The target was an ACB domain-containing protein from Eumetazoa.

Target sequence: MEEEFKSAVDKINNLASKPSNEDLLEIYGLYKQATVGDCNTDRPGFFDQKNRAKWDSWNSKKGMSTEEAKQAYIKKANSL

Starting nanobody binder, numbered sequentially along its chain: EVQLVESGGGLVQAGGSLRLSCVASGIPMITHALAWYRQPPGNERDWVATILDDDTDYADSVKGRFTVSRDNAKNTLYLQMNSLEPEDTATYYCWDRDLNIWGQGTLVTVSS

Co-folded model of the target and the binder:
């Protein structure tokens, strides 16, 4: 599992073309859930739209176990 | 494991150039805000430059002389330092804002 997760992270960094913003946000949220766990920070301020979207993606994964998040990350990375 | 490792520091003459590298292991750089900080001898860490996606920002003291960039395929953050001055002498650190982790630092010494 951990080896597959590391390989999936490397795959994302080596993609031939940039994924959509929607896919990047999903990957970010799953990564944070997999490595940190449930979202534990306050939502960024209204004028910081990029960081709000990243936070929202992470927060939406709340309750997903780190194992589930790693599996979902691997599956998502492989689909790209 | 997740880590940041800086390299490329050394001794350089005033007016010279140096490029620092920060290799980001296990970090999906494409979605993270990354930064360079520096700590002059006997002083606190000072912000130098930040990159998020294609957006860059610089401390006033380095604008026009330093360029931050990244190569996602190599998992590497760069700091190109030109027109170096003795005041640029410091240990340079890379930082991942999204994980709040630091590298070990690389020493840059600028001689006059």
């Amino acid at each position: 599992m951990e080896e597959e997760f590391k390989s999936a992270v490397d795959k994302i960094n080596n993609l031939a073309s940039k994924p959509s913003n929607e896919d990047l946000l999903e990957i970010y949220g799953l990564y944070k859930q997999a490595t940190v766990g449930d979202c534990n920070t306050d939502r960024p301020g209204f004028f910081d739209q990029k960081n709000r979207a990243k936070w929202d993606s992470w927060n939406s994964k709340k309750g997903m176990s780190t194992e589930e998040a790693k599996q979902a990350y691997i599956k998502k990375a492989n689909s790209l | 494991e997740v880590q940041l490792v800086e390299s490329g520091g050394g001794l350089v003459q005033a007016g010279g150039s140096l490029r620092l590298s920060c290799v980001a292991s296990g970090i999906p750089m494409i979605t993270h805000a990354l930064a360079w900080y520096r700590q002059p001898p006997g002083n606190e860490r000072d912000w130098v430059a930040t990159i998020l996606d294609d957006d860059t920002d610089y401390a006033d003291s380095v604008k026009g002389r330093f360029t931050v960039s990244r190569d996602n395929a190599k998992n590497t953050l760069y700091l190109q330092m030109n027109s170096l001055e003795p005041e640029d002498t410091a240990t340079y650190y890379c930082w991942d804002r999204d994980l709040n982790i630091w590298g070990q630092g690389t020493l840059v010494t600028v001689s006059s």

All structures and binding outcomes here are computed predictions, with no affinity measurements behind them.

The first mutant carried T31I in the binder's CDR1, where Thr31 packed against the target's Leu24 and Tyr28 and made a backbone hydrogen bond to its Lys54. On this prediction, T31I would leave binding essentially unchanged, so the starting design remained the parent sequence. Isoleucine kept those interactions and added packing against the target's Leu25 and Lys54, but the binder's His32 lost contact with target Tyr31. Gain and loss may have cancelled.

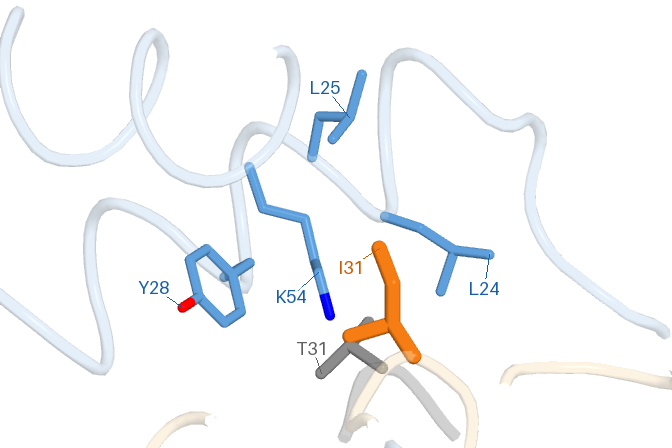
T31I is shown with target Leu24, Leu25, Tyr28 and Lys54, with the old side chain in gray, the new one in orange and target residues in blue. The close-ups each come from a single predicted structure, whose polar contacts are dashed; some don't hold up in repeat predictions, and the text doesn't count them.

P28K replaced a CDR1 proline that rested against the target's Val9 and Tyr31. The mutant was predicted to bind less strongly than the parent sequence and was dropped. Its position on the target was uncertain, so no new contacts could be assigned. A positive charge may have been hard to accommodate on this largely nonpolar patch.

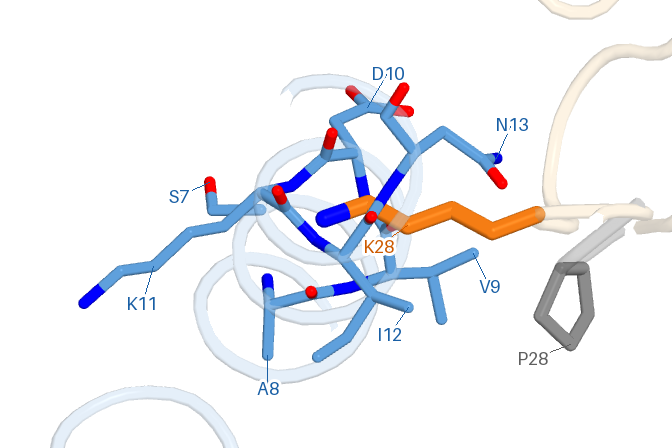
P28K is laid onto the parent's pose beside target residues Ser7 through Asn13.

H32N altered the CDR1 histidine that lay against the target's Tyr28 and Tyr31. According to the prediction, it made the binder worse at holding the target, and histidine stayed. No reliable binding arrangement emerged. Asparagine is polar like histidine but has no ring, which probably left it less to offer the tyrosines.

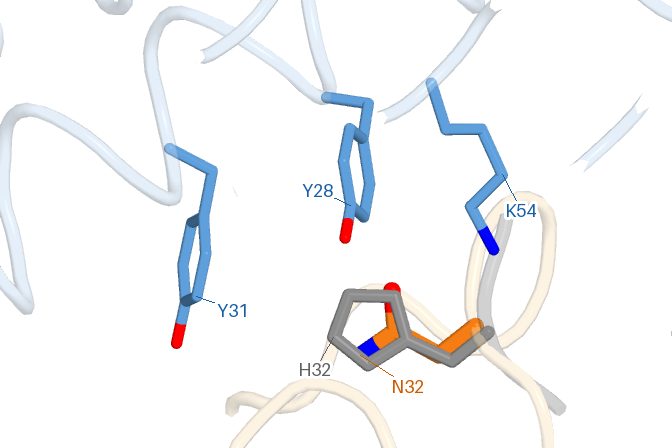
H32N is shown with target Tyr28, Tyr31 and Lys54.

M29G removed the side chain of Met29 in CDR1, whose backbone hydrogen-bonded to the target's Asn13. The predicted affinity declined, and methionine was retained. The mutant could not be placed with confidence. Since the original contact used only the backbone, the side chain may have mattered by supporting the loop's shape.

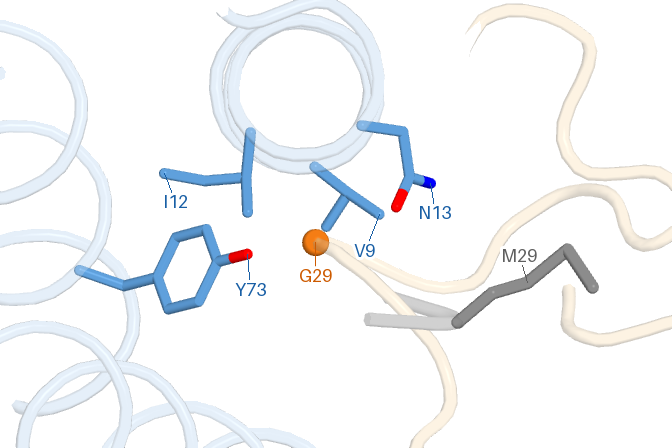
M29G is laid onto the parent's pose near target Val9, Ile12, Asn13 and Tyr73.

I27N put a polar amide in place of the binder's Ile27, another CDR1 residue with a backbone hydrogen bond to the target's Asn13. The computed result was likely a looser binder than the parent sequence, and it was set aside. Its binding geometry was unresolved. A hydrophobic side chain here may have helped hold the backbone toward the target.

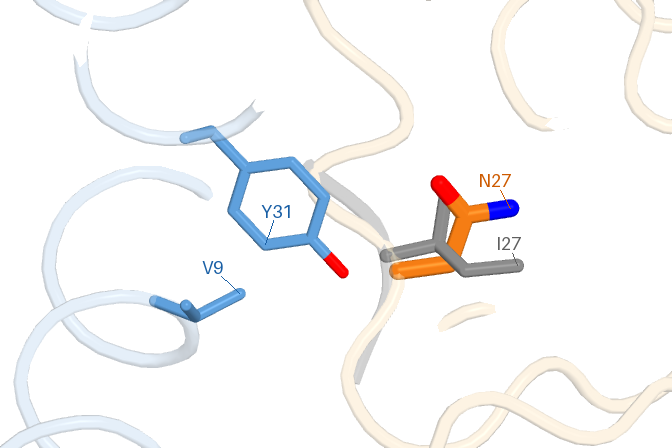
I27N is shown beside target Val9 and Tyr31.

P28Q returned to the CDR1 proline that touched the target's Val9 and Tyr31. On this prediction, P28Q would make binding stronger, and the mutant became the parent sequence. Glutamine packed among the target's Ile12, Ile27, Tyr31 and Tyr73 and hydrogen-bonded to Tyr73. The binder's Ile30 also gained packing against target Ile12 and Asn13, with a backbone hydrogen bond to the latter. A neutral amide apparently suited this pocket, reaching the tyrosine without bringing in lysine's charge.

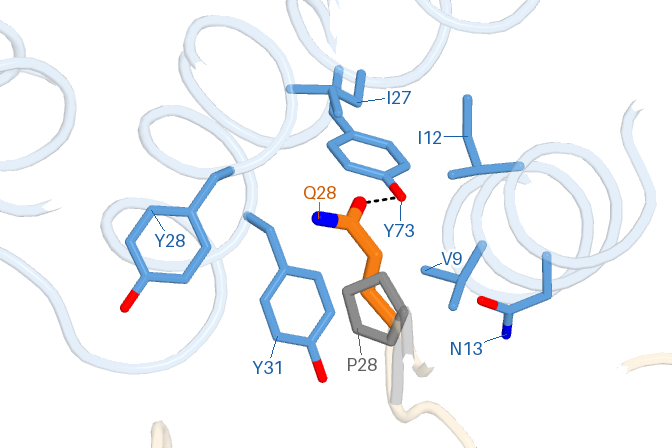
P28Q is shown among target Val9, Ile12, Asn13, Ile27, Tyr28, Tyr31 and Tyr73.

L99V shortened the CDR3 leucine that packed against the target's Tyr31 and Lys32. In the modelled comparison, this mutant bound far less strongly than the parent sequence and was discarded. It had no dependable placement on the target. Valine is still hydrophobic, but it branches closer to the backbone and may have lacked the necessary reach.

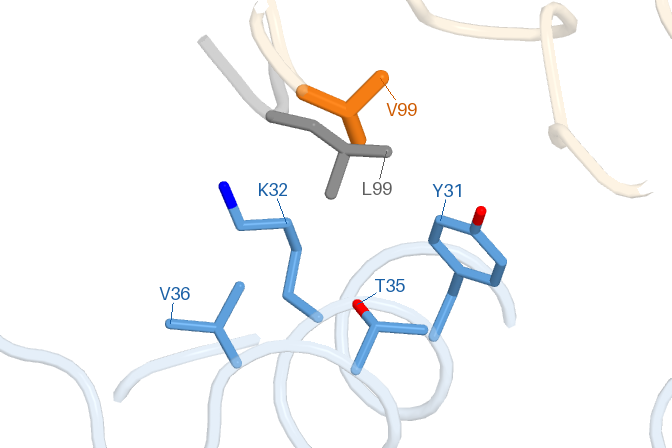
L99V is shown with target Tyr31, Lys32, Thr35 and Val36.

I27F introduced an aromatic ring at the binder's Ile27 in CDR1, whose backbone bonded to the target's Asn13. According to the prediction, the binder became much worse at holding the target, so isoleucine stayed. The complex was too uncertain for its contacts to be read. Together with I27N, this suggested that size and shape mattered here as well as hydrophobicity.

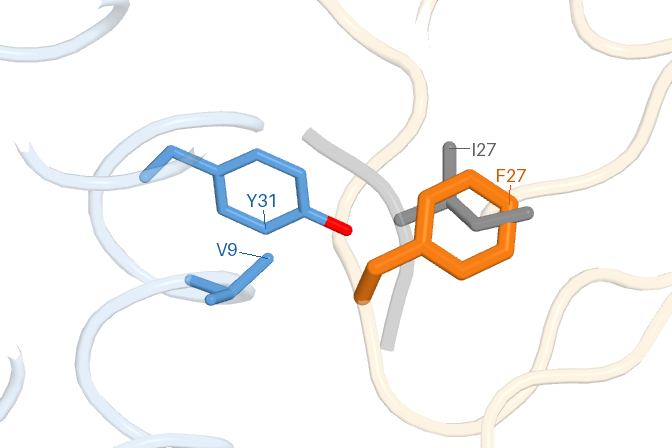
I27F is laid onto the parent's pose beside target Val9 and Tyr31.

L99T placed a small hydroxyl-bearing residue where the CDR3 leucine met the target's Tyr31 and Lys32. The predicted affinity fell steeply, and the substitution was not kept. No trustworthy arrangement of the complex was found. Threonine shares valine's short, beta-branched shape, so their similar outcomes pointed to shape as a common problem.

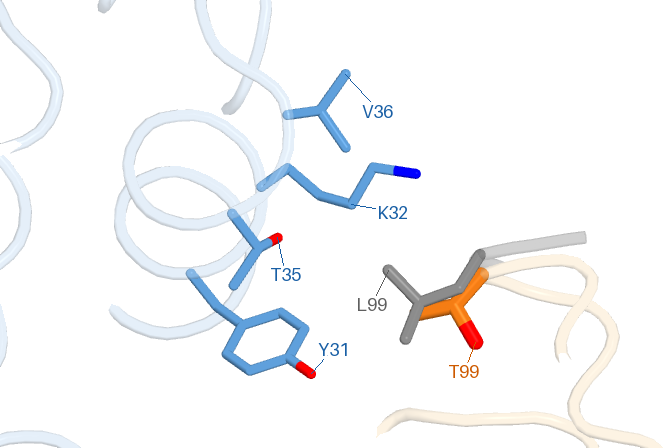
L99T is shown beside target Tyr31, Lys32, Thr35 and Val36.

L99N exchanged the same leucine, with its packing on the target's Tyr31 and Lys32, for an amide of similar outline. By computation it was likely a looser binder than the parent sequence, and leucine remained. Asparagine hydrogen-bonded to target Lys32 but lost the packing. Its leucine-like branching may explain why it cost less than valine or threonine, although a polar contact apparently could not replace the hydrophobic ones.

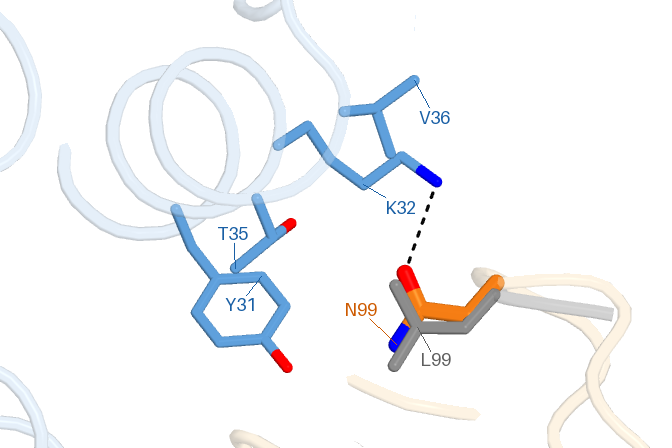
L99N is shown with target Tyr31, Lys32, Thr35 and Val36.

M29L put a branched side chain at the binder's Met29, whose backbone bonded to the target's Asn13. On this prediction, M29L would make binding much weaker, and it was dropped. The mutant's placement was unreliable, so contacts could not explain the loss. With glycine also disfavored, the loop may have depended on methionine's long, flexible, unbranched chain.

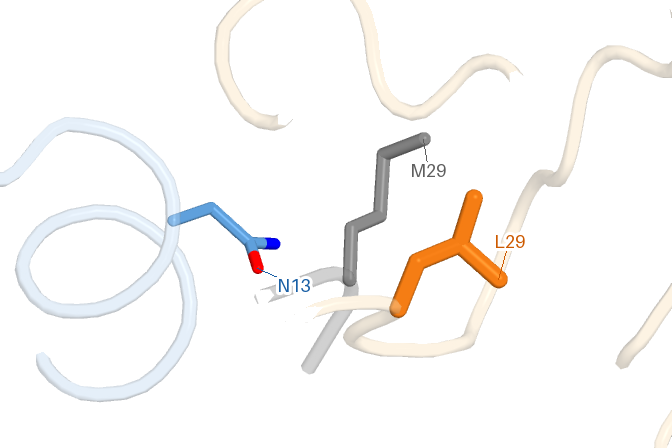
M29L is shown beside target Asn13.

T31L enlarged the CDR1 threonine, which now packed against the target's Tyr28 and kept its backbone bond to Lys54. The mutant was predicted to bind less strongly than the parent sequence and was not adopted. Leucine added packing against target Leu24, Leu25 and Lys54. The binder's Gln28 gained a backbone hydrogen bond to target Tyr31, and its Asp55 a salt bridge to target Lys50. However, Gln28 lost contact with the target's Ile27, and the binder's Met29 and Ile30 lost their backbone bonds to target Asn13. As with T31I, extra packing came with losses elsewhere in the loop, which here seemed to outweigh it.

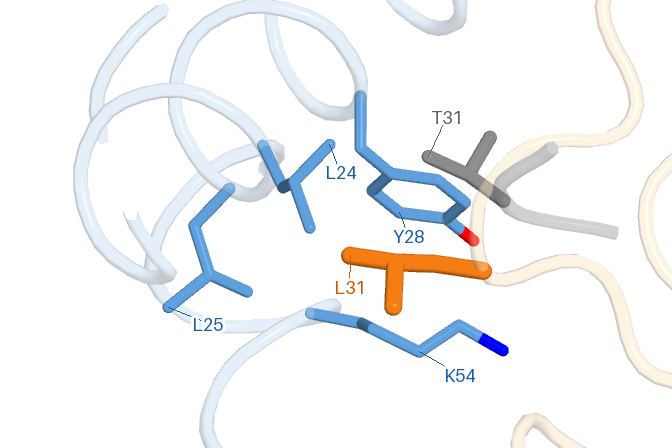
T31L is shown with target Leu24, Leu25, Tyr28 and Lys54.

T31V swapped that threonine's hydroxyl for a methyl group, at the same contact with the target's Tyr28 and Lys54. According to the prediction, the binder became worse at holding the target, so threonine stayed. Valine kept those interactions and also touched target Leu24, but the binder's Ile30 again lost its backbone bond to Asn13. That bond, gained with P28Q, was absent from the parent on which T31I was tried, which might explain why only that substitution was neutral.

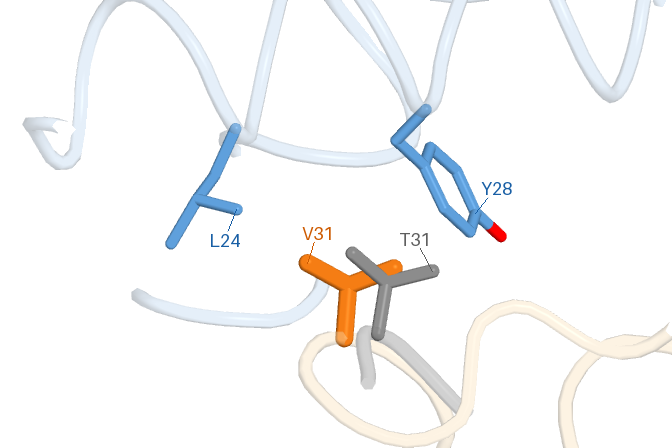
T31V is shown with target Leu24 and Tyr28.

G26T added a side chain at the binder's Gly26 in CDR1, which made a backbone hydrogen bond to the target's Tyr31. The predicted affinity improved greatly, and this mutant, still carrying P28Q, became the parent sequence. Threonine preserved the bond and packed against the target's Phe5 and Lys6. It probably covered helix surface that glycine could not reach, and may also have made the loop less flexible.

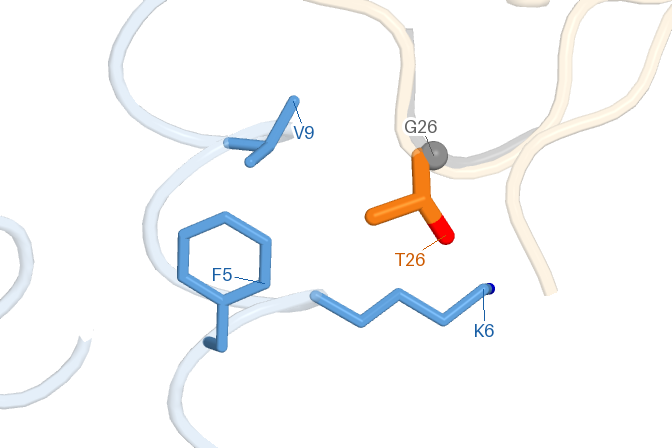
G26T is shown with target Phe5, Lys6 and Val9.

L52D introduced a negative charge in CDR2, where the binder's Leu52 only grazed the target's Lys50. The computed result was likely a tighter binder than the parent sequence, and it took over that role. Aspartate formed a salt bridge with Lys50. The binder's Asn75 lost a hydrogen bond to target Asp10, and its Arg97 came close to the like-charged target Lys54, but the new charge pair apparently outweighed these costs.

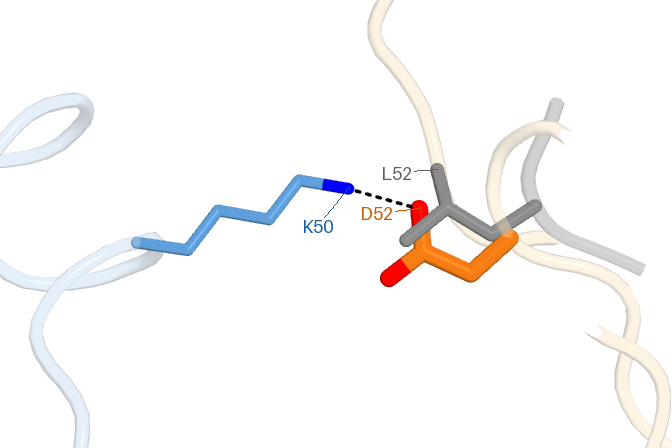
L52D is shown beside target Lys50.

I30L moved the branch point of the CDR1 isoleucine that packed against the target's Ile12, Asn13 and Leu24 and bonded to Asn13 through its backbone. On this prediction, I30L would make little difference to binding, and the parent sequence stood. Leucine lost the packing against Asn13 but kept the rest, suggesting that either isomer could serve this hydrophobic patch.

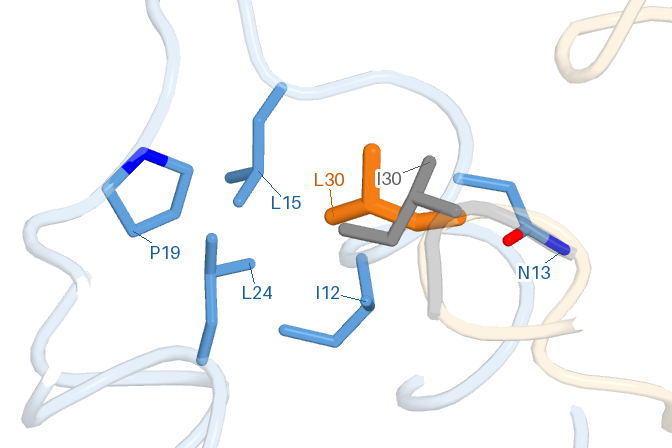
I30L is shown among target Ile12, Asn13, Leu15, Pro19 and Leu24.

I27V trimmed the binder's Ile27 in CDR1, whose backbone bonded to the target's Asn13. The mutant was predicted to bind about as strongly as the parent sequence and was not carried forward. The backbone bond survived, while the binder's Asn75 regained its bond to target Asp10 and its Asp53 lost a salt bridge to target Lys18. Unlike asparagine or phenylalanine, valine shares isoleucine's aliphatic, beta-branched character, which probably preserved the loop's shape.

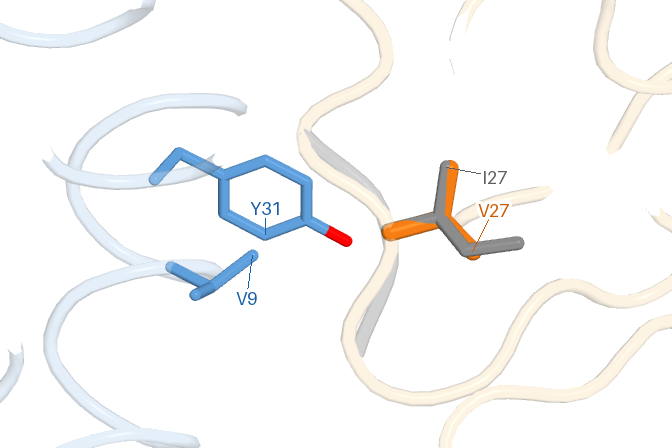
I27V is shown beside target Val9 and Tyr31.

D53G removed the CDR2 aspartate that formed a salt bridge with the target's Lys18. According to the prediction, the binder was no better or worse at holding the target, and aspartate was retained. Glycine made no persistent target contact, while the binder's Asn75 bonded to target Asp10. The salt bridge may have contributed little, or the recovered bond may have offset its loss.

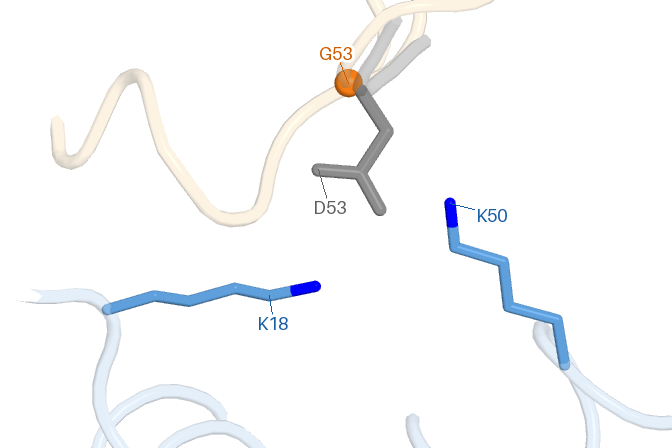
D53G is shown with target Lys18 and Lys50.

The best design combined G26T, P28Q and L52D. It had a confidently modelled interface and was predicted to bind far more strongly than the starting nanobody.

Final sequence: EVQLVESGGGLVQAGGSLRLSCVASTIQMITHALAWYRQPPGNERDWVATIDDDDTDYADSVKGRFTVSRDNAKNTLYLQMNSLEPEDTATYYCWDRDLNIWGQGTLVTVSS

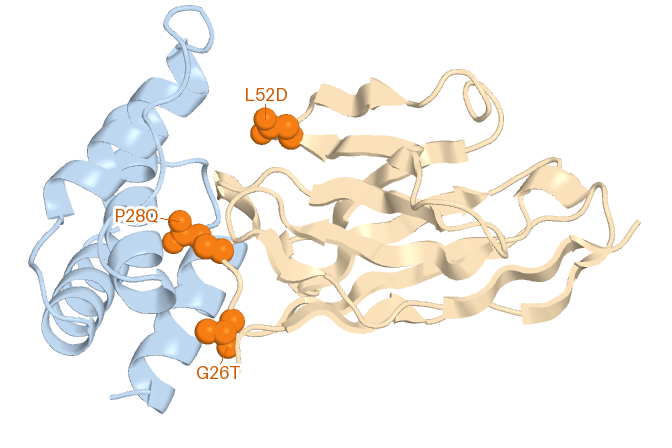
The whole final complex is shown with the target in pale blue, the binder in pale orange and the side chains that differ from the start as orange spheres.

The predictions favored an interface carried largely by CDR1, with backbone hydrogen bonds to the target's Asn13, Tyr31 and Lys54. On the binder, they favored threonine at 26 against target Phe5, neutral glutamine at 28 reaching target Tyr73, and a histidine ring at 32 against target Tyr28 and Tyr31. Position 27 suited isoleucine or valine, 29 methionine, 30 isoleucine or leucine, and 31 threonine. In CDR2, an acid at 52 complemented target Lys50, whereas the one at 53 appeared dispensable. In CDR3, position 99 needed leucine's reach and hydrophobicity against target Tyr31 and Lys32. The binder's Asp98, which engaged target Tyr28, Lys32 and Lys54, was never varied, nor were its Arg97 and Asn75, so their importance remained untested.

The predictions argued against lysine at 28, asparagine or phenylalanine at 27, glycine or leucine at 29, asparagine at 32, and short or polar residues at 99. They also disfavored extra hydrophobic packing at 31 when it cost the loop its backbone bonds to the target's Asn13.